Substitutions in a minibinder against an ArsR/SmtB family transcription factor

The target was an ArsR/SmtB family transcription factor from Sphingomonadales, or possibly one domain of it.

Target sequence: MATALDIFRALADATRLRILALLRTMELSVGELAQVLGQSQPRVSRHVKILVDAGLAERRKEGSWVFVALGVADRTGPVLAALDGWDLDGWKGAQGDHWTAADAARLAAVRAD

Starting binder sequence: MTFKEQVLRFLERWLPQIKAEIERLARLIAAGEGGSREELVREYNMFVRKYNQYAAVYERLAA

Structure prediction before any mutation:
Amino acid sequence: MATALDIFRALADATRLRILALLRTMELSVGELAQVLGQSQPRVSRHVKILVDAGLAERRKEGSWVFVALGVADRTGPVLAALDGWDLDGWKGAQGDHWTAADAARLAAVRAD
Amino acid sequence: MTFKEQVLRFLERWLPQIKAEIERLARLIAAGEGGSREELVREYNMFVRKYNQYAAVYERLAA
Repeated sequence: MATALDIFRALADATRLRILALLRTMELSVGELAQVLGQSQPRVSRHVKILVDAGLAERRKEGSWVFVALGVADRTGPVLAALDGWDLDGWKGAQGDHWTAADAARLAAVRAD
Repeated sequence: MTFKEQVLRFLERWLPQIKAEIERLARLIAAGEGGSREELVREYNMFVRKYNQYAAVYERLAA
């Protein structure tokens, strides 16, 4: 079970914030993440492991293919809502304007229940 | 380059390659070639699902 410290440690990296932003909209393999991020597969794989161990991402197997997806909404929802609510440079730059606005509205509607 | 632009460039390169793979798998399935039909259909369905998800993101970002 991930601790609060594990979650904050996982969020304390610019690349991992970008991975989370991508996973809000797409399930991606490590290879695809590496291409988008311009980083080596071993480095991306380490980032993914940190996110998975914190419960912020999960690996999904489909046949012989492995994709990375967001972790369960109970874990990721509050984290993404906080990031959206702060709208700080490191998170804002990780998402691009179109994604941030749409995702924030959707998350706020979920939280208002 | 902004992160939005990095994502758009990735999708612009990758979507045609996924489509080509879908078409290749469709031809193999129709011809009864290239291995187990069940495995080919599974892979075909996975690439179709990937294409649809990525194309939707592309259309939203490019709008």

Every structure and outcome described here was predicted by computation, and none was measured.

1. The first variant combined F10W and R60V. Phe10, in the binder's first helix, lay against the target's Leu28, Glu32, Gln35 and Val36, while Arg60, in the second helix, rested on target Trp99. The modelled interface improved greatly, and this became the working design. Trp10 kept the old contacts, reached Met26 and hydrogen-bonded to Gln35, while Val60 settled against Arg106 and Leu107. The larger ring, with its hydrogen-bond donor, may have helped, as may removing a positive charge near Arg106, but the two effects could not be separated.

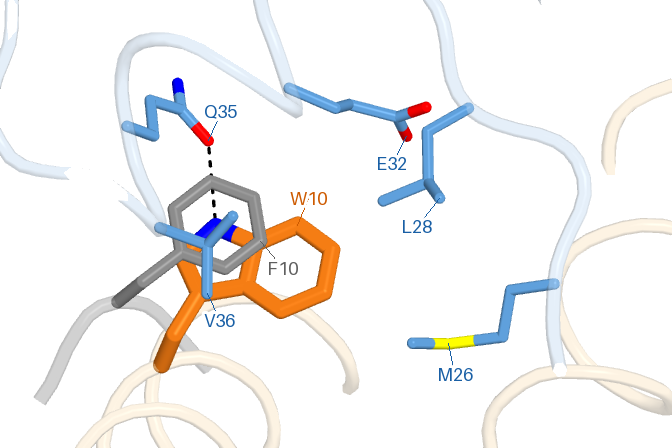
F10W beside target Met26, Leu28, Glu32, Gln35 and Val36, with the old side chain gray, the new one orange and target residues blue. The close-ups each come from a single predicted structure, whose polar contacts are dashed; the description keeps to bonds found in a majority of the models.

2. Next came W10Y with Q53V. Trp10 covered the target patch around Gln35, and Gln53, in the second helix, touched Met26 and hydrogen-bonded to the backbone of Glu27. The variant came out far behind in the prediction, with no reliable placement on the target. Tyrosine is smaller than tryptophan and valine's side chain cannot hydrogen-bond, so either change could have been responsible.

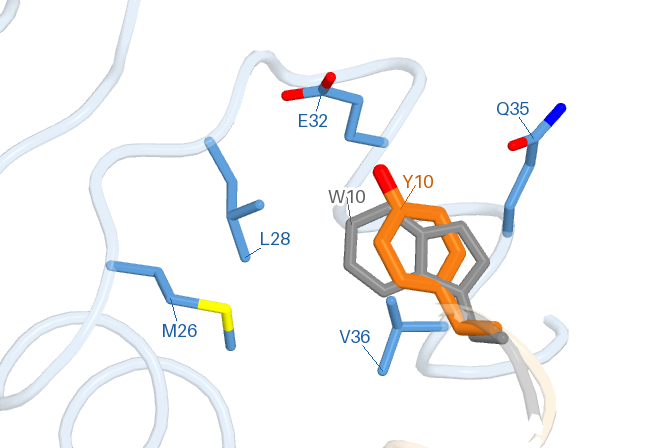
W10Y with target Met26, Leu28, Glu32, Gln35 and Val36.

3. M46L and R49S altered the second helix where it faced the target's strands. Met46 lay on Glu62, Trp65 and Phe67, and Arg49 formed a salt bridge with Glu62. The modelled interaction was essentially unchanged, so the working design stayed. Leu46 kept methionine's partners, while Ser49 made no lasting contact. Leucine apparently served as well, and the salt bridge seemed dispensable.

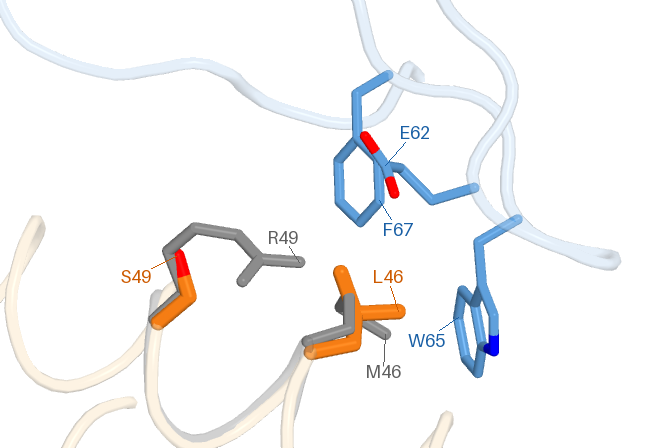
M46L and R49S with target Glu62, Trp65 and Phe67.

4. W14T replaced a first-helix tryptophan that leaned on target Glu32 and hydrogen-bonded to it. By the score, the variant was about level with the working design and was not kept. Thr14 had no steady partner on the target, which suggested that the large ring had contributed little.

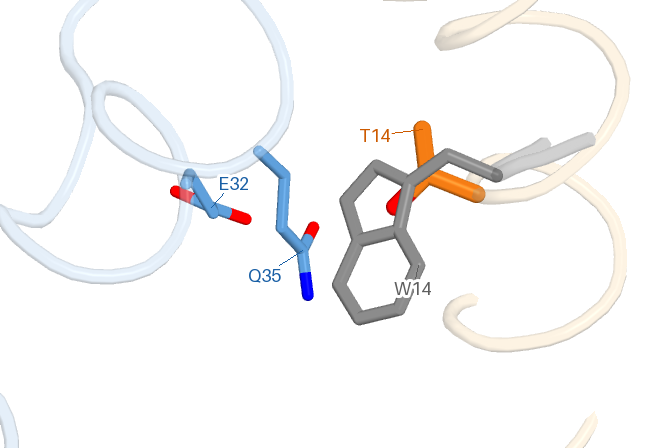
W14T near target Glu32 and Gln35.

5. W10N and W14L exchanged both first-helix tryptophans, one spread over the target's Leu28, Gln35 and Val36, the other beside Glu32. The calculation strongly disfavored the pair and gave no trustworthy binding arrangement. Since Trp14 had been expendable in variant 4, the likelier cause was Asn10, too small and polar to cover the hydrophobic patch.

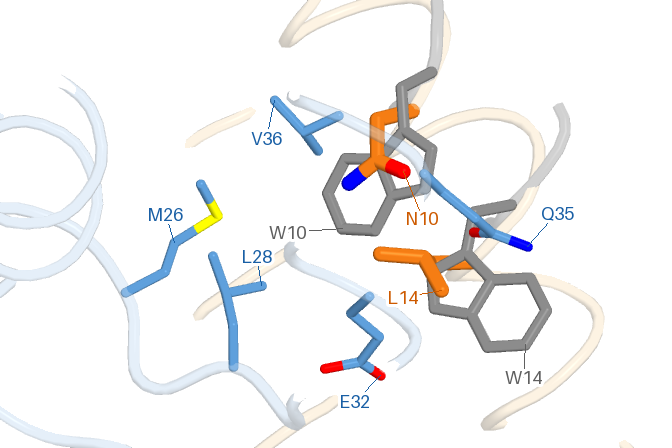
W10N and W14L with target Met26, Leu28, Glu32, Gln35 and Val36.

6. F3Y was paired with V57W. Phe3, near the start of the first helix, nestled against the target's Arg18, Leu22 and Leu37, and Val57, in the second, against Thr25, Met26 and Leu107. The modelled interface deteriorated severely, and the binder could not be positioned with confidence. A hydroxyl among leucines or a bulky ring in a valine's space could each have disrupted the fit.

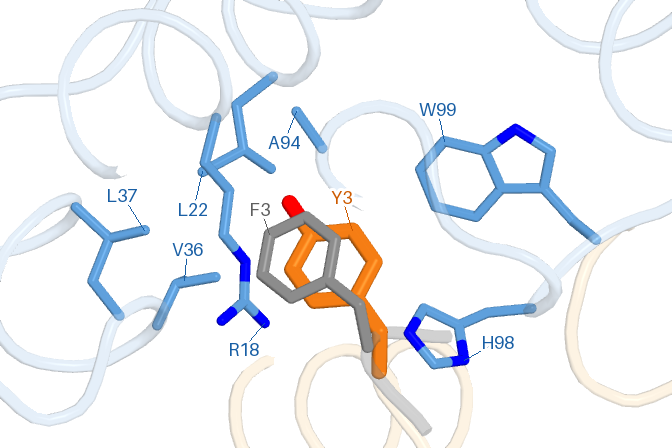
F3Y among target residues including Arg18, Leu22, Leu37 and Trp99.

7. Q6N and V60L followed. Gln6, in the first helix, hydrogen-bonded to the backbone of target Val36, and Val60 touched Arg106 and Leu107. The modelled interaction got weaker. Asn6 only grazed Val36, Leu60 added a contact with Asp103, and the binder's Val7 lost touch with Leu22. Asparagine was probably too short to keep the hydrogen bond, although leucine may have shared the blame.

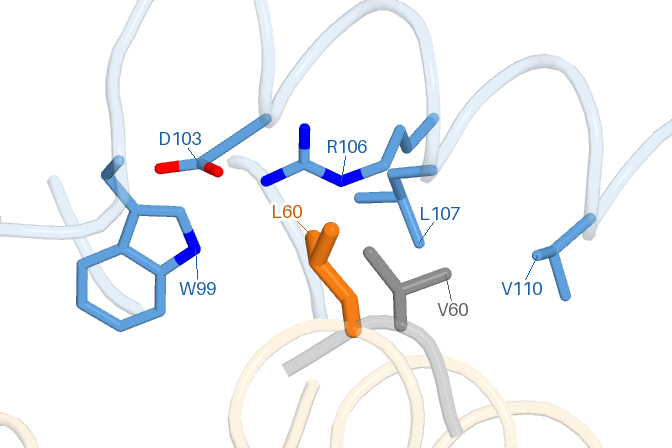
V60L with target Trp99, Asp103, Arg106, Leu107 and Val110.

8. V7F, on its own, enlarged a first-helix residue that sat against the target's Leu22 and Val36. This variant was far inferior by the score. Phe7 kept both partners and added Met26, while the binder's Trp10 lost Met26. The contacts alone did not explain so large a drop, but the ring may have crowded a space suited to valine.

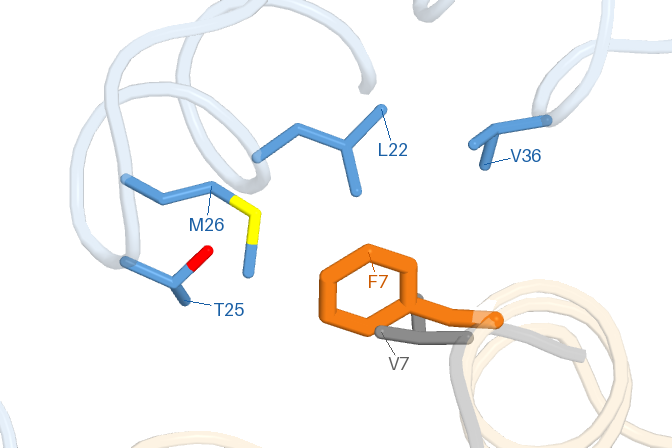
V7F with target Leu22, Thr25, Met26 and Val36.

9. Q6Y and L11W put aromatic rings into the first helix, where Gln6 bonded to the backbone of target Val36 and Leu11 just brushed Met26. In the prediction the variant fell far behind, and no dependable complex emerged. Losing glutamine's hydrogen bond or forcing tryptophan into too little room could have accounted for this.

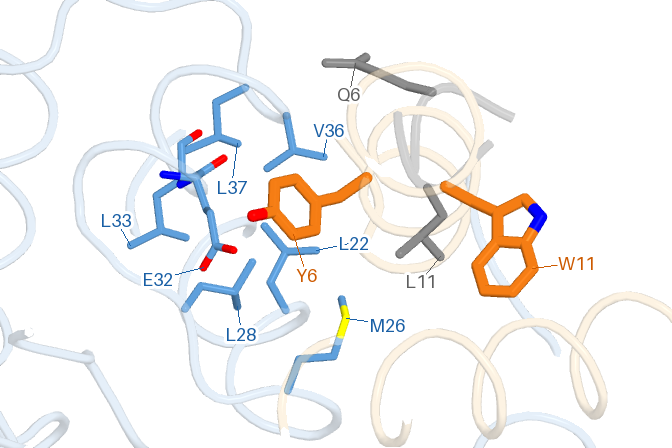
Q6Y and L11W, laid onto the working design's pose, near target Leu22, Met26, Val36 and Leu37.

10. F3L and F47T removed an aromatic ring from each helix. Phe3 touched the target's Arg18, Leu22 and Leu37, and Phe47 rested on Trp65. The modelled interaction became much weaker. Thr47 still met Trp65, but Leu3 traded Arg18 and Leu37 for Ala94 and Gln95. The binder's Gln6 lost its hydrogen bond, and Val7 moved from Leu22 and Val36 to Met26. This suggested that the first helix had shifted without its phenylalanine, though Thr47 could also have contributed.

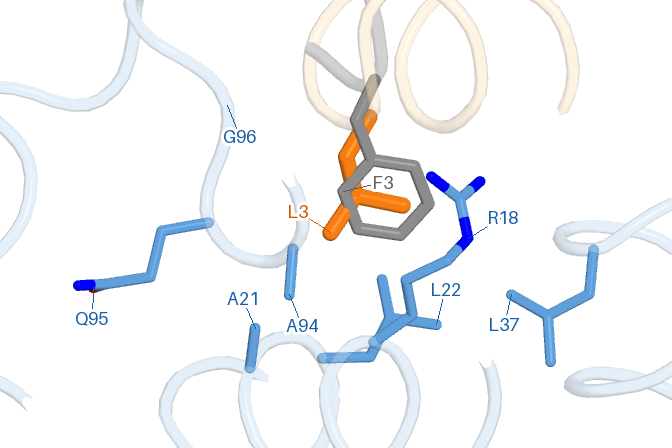
F3L among target residues including Arg18, Leu22, Leu37, Ala94 and Gln95.

11. M46Y changed only the methionine lying on the target's Glu62, Trp65 and Phe67. The calculation showed no real preference, and the working design was retained. Tyr46 met the same residues, while the binder's Lys50 lost contact with Phe67. Together with variant 3, this implied a surface that accepted either aliphatic or aromatic cover.

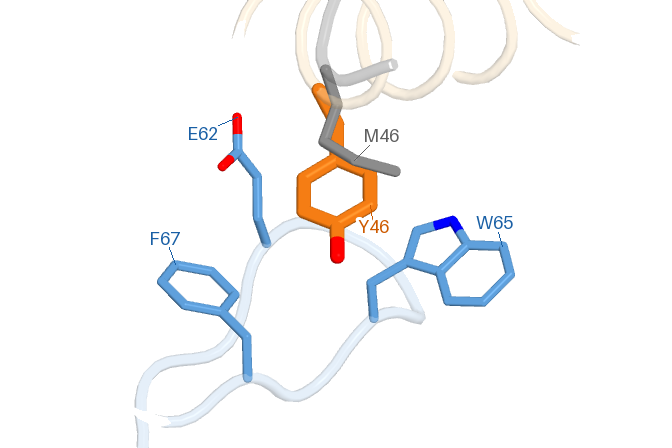
M46Y with target Glu62, Trp65 and Phe67.

12. E43R and K50F both fell in the second helix. Glu43 skimmed the target's Ser64 and Trp65, whereas Lys50 lay along Phe67 and formed a salt bridge with Glu32. The pair was heavily disfavored by the calculation, which found no convincing pose. Replacing lysine's charge with a hydrophobic ring beside a glutamate was a plausible cause, but the charge reversal at position 43 was not tested alone.

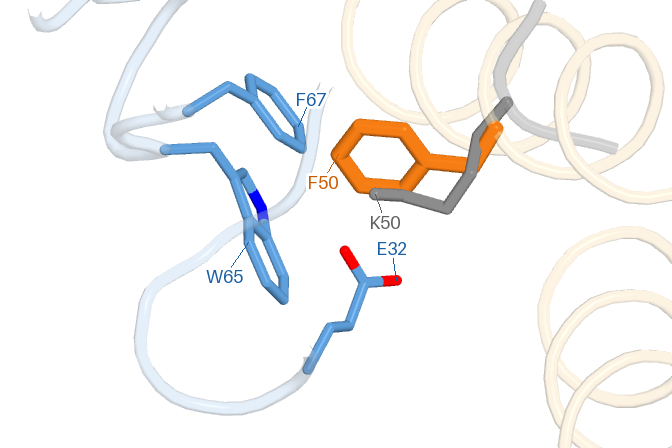
K50F, laid onto the working design's pose, with target Glu32, Trp65 and Phe67.

13. E43D shortened the glutamate at the edge of target Ser64 and Trp65, and R49Q replaced the arginine paired with Glu62. The variant came out roughly even in the prediction and was set aside. Asp43 made only glancing contact with Trp65, and Gln49 held no steady contact. Once again, the salt bridge from position 49 appeared optional.

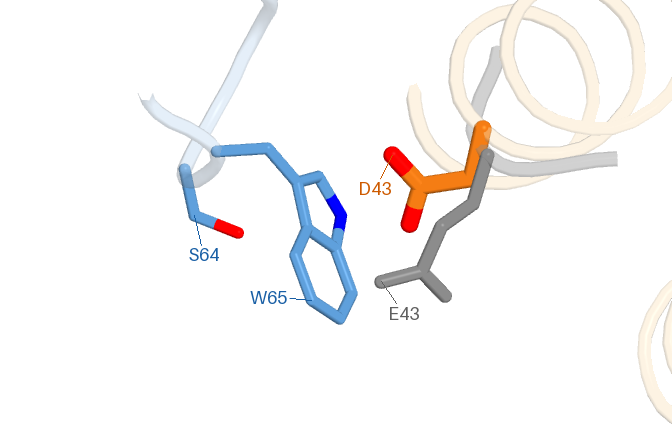
E43D near target Ser64 and Trp65.

14. W10R was combined with E43Y. Trp10 spanned the target's Met26, Leu28, Glu32, Gln35 and Val36, while Glu43 hardly reached Ser64 and Trp65. The modelled interface deteriorated. Tyr43 lay on Gly63 and Trp65 and hydrogen-bonded to the Ser64 backbone. Arg10 bonded to the Gln35 backbone and still touched Val36, but gave up Met26, Leu28 and Glu32, and the binder's Phe3, Gln6 and Val7 also lost contacts. Poorer packing along the first helix probably outweighed anything tyrosine added.

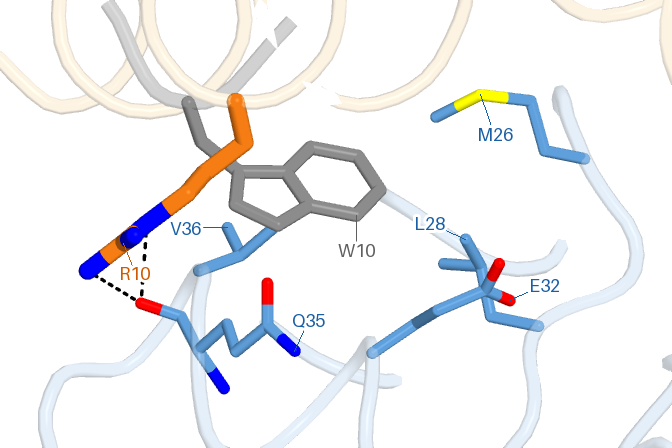
W10R with target Met26, Leu28, Glu32, Gln35 and Val36.

15. W14R was a single substitution of the tryptophan that touched and hydrogen-bonded to target Glu32. The variant was superior by the score and became the working design. Arg14 stayed against Glu32 and formed a salt bridge with it, although the binder's Trp10 slipped off Met26. Since threonine here had made little difference, the gain likely came from pairing opposite charges.

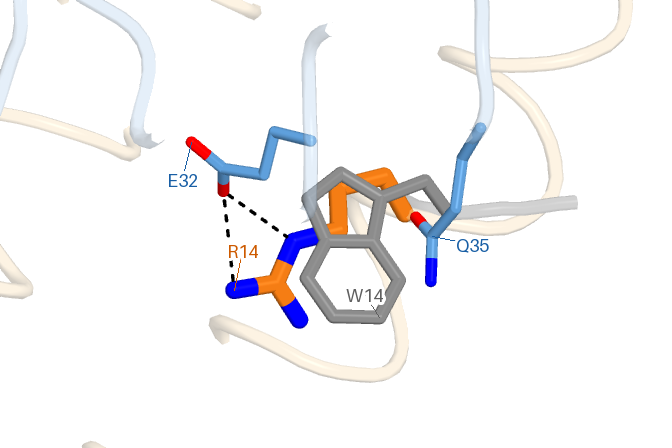
W14R with target Glu32 and Gln35.

16. R49M and Q53Y were then made in the second helix. Arg49 paired with target Glu62, and Gln53 touched Met26 while bonding to the Glu27 backbone. The modelled interaction weakened sharply. Met49 scarcely met Glu62, and Tyr53 kept Met26 and reached Val110 and Arg111 but lacked the backbone bond. The binder's Val57 also lost Thr25. Because serine and glutamine had been tolerated at position 49, suspicion fell mainly on the loss of Gln53.

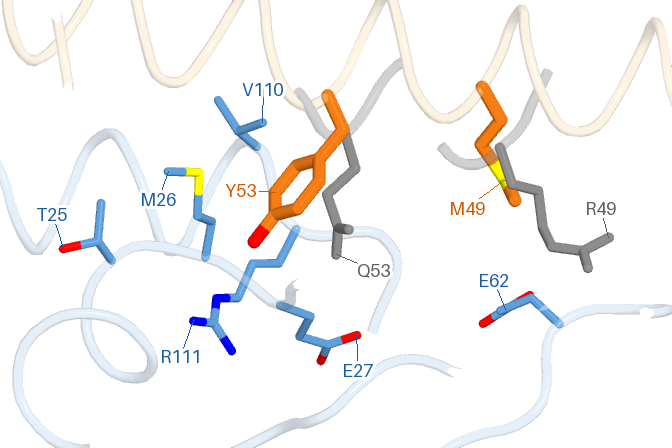
Q53Y and R49M with target Thr25, Met26, Glu27, Glu62, Val110 and Arg111.

17. Y54K and L61K placed lysines in the second helix. Tyr54 lay against the target's Met26, Leu28 and Glu32, hydrogen-bonding to Glu32 and the Glu27 backbone, and Leu61 rested on Trp99. The calculation favored this variant, and it became the working design. Lys54 kept Met26 and formed a salt bridge with Glu32, while the binder's Lys50 switched its salt bridge from Glu32 to Glu27 and Glu62. Lys61 stayed on Trp99 and hydrogen-bonded to the Gln95 backbone. Lysine's hydrocarbon stem and charged tip plausibly suited both sites, though neither substitution could be credited alone.

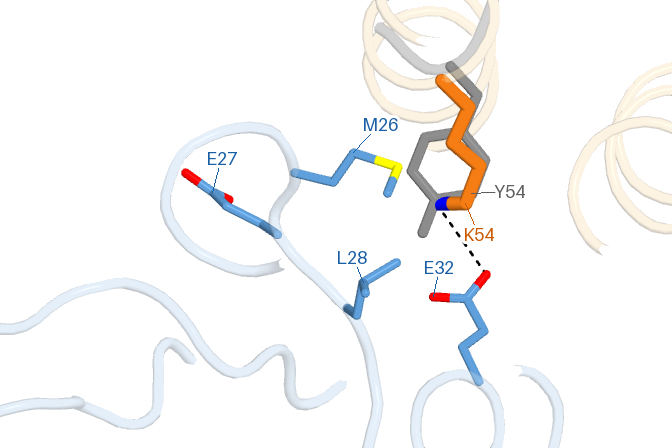
Y54K with target Met26, Glu27, Leu28 and Glu32.

Variant 17 was the best design overall, carrying F10W, W14R, Y54K, R60V and L61K. It came out far ahead of the starting binder in the prediction, and its interface was modelled with confidence.

Final binder sequence: MTFKEQVLRWLERRLPQIKAEIERLARLIAAGEGGSREELVREYNMFVRKYNQKAAVYEVKAA

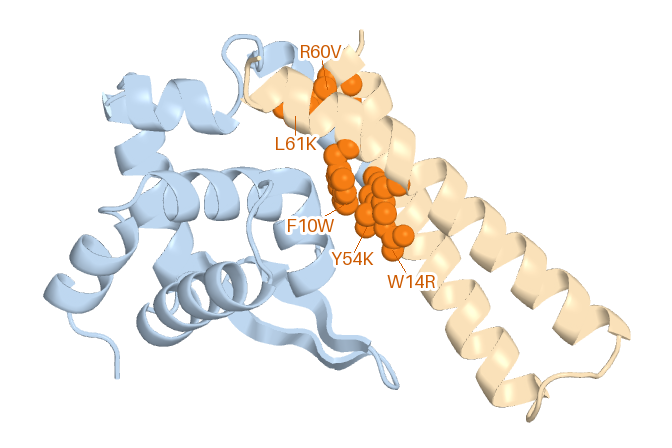
The whole final complex, with the target pale blue, the binder pale orange and side chains that differ from the start as orange spheres.

For this target, the predictions favored a first helix fitted closely to the hydrophobic surface around Leu22, Leu28, Val36 and Leu37. On the binder, that meant phenylalanine at position 3, a small valine at 7 and tryptophan at 10, whose ring could also hydrogen-bond to Gln35. They favored positive side chains at binder positions 14, 50 and 54, facing the target's Glu27, Glu32 and Glu62, and glutamines at 6 and 53 to reach the backbone of Val36 and Glu27. The best design also had valines at 57 and 60 against Leu107, and lysine at 61 on Trp99. Positions 46 and 49 appeared more forgiving.

The calculation disfavored variants that added bulk at binder positions 7, 11 or 57, replaced Phe3, Trp10 or Lys50, or gave up either glutamine's backbone hydrogen bond. Of these warnings, only the one against phenylalanine at position 7 rested on a single substitution, so the others remained inferences from paired changes.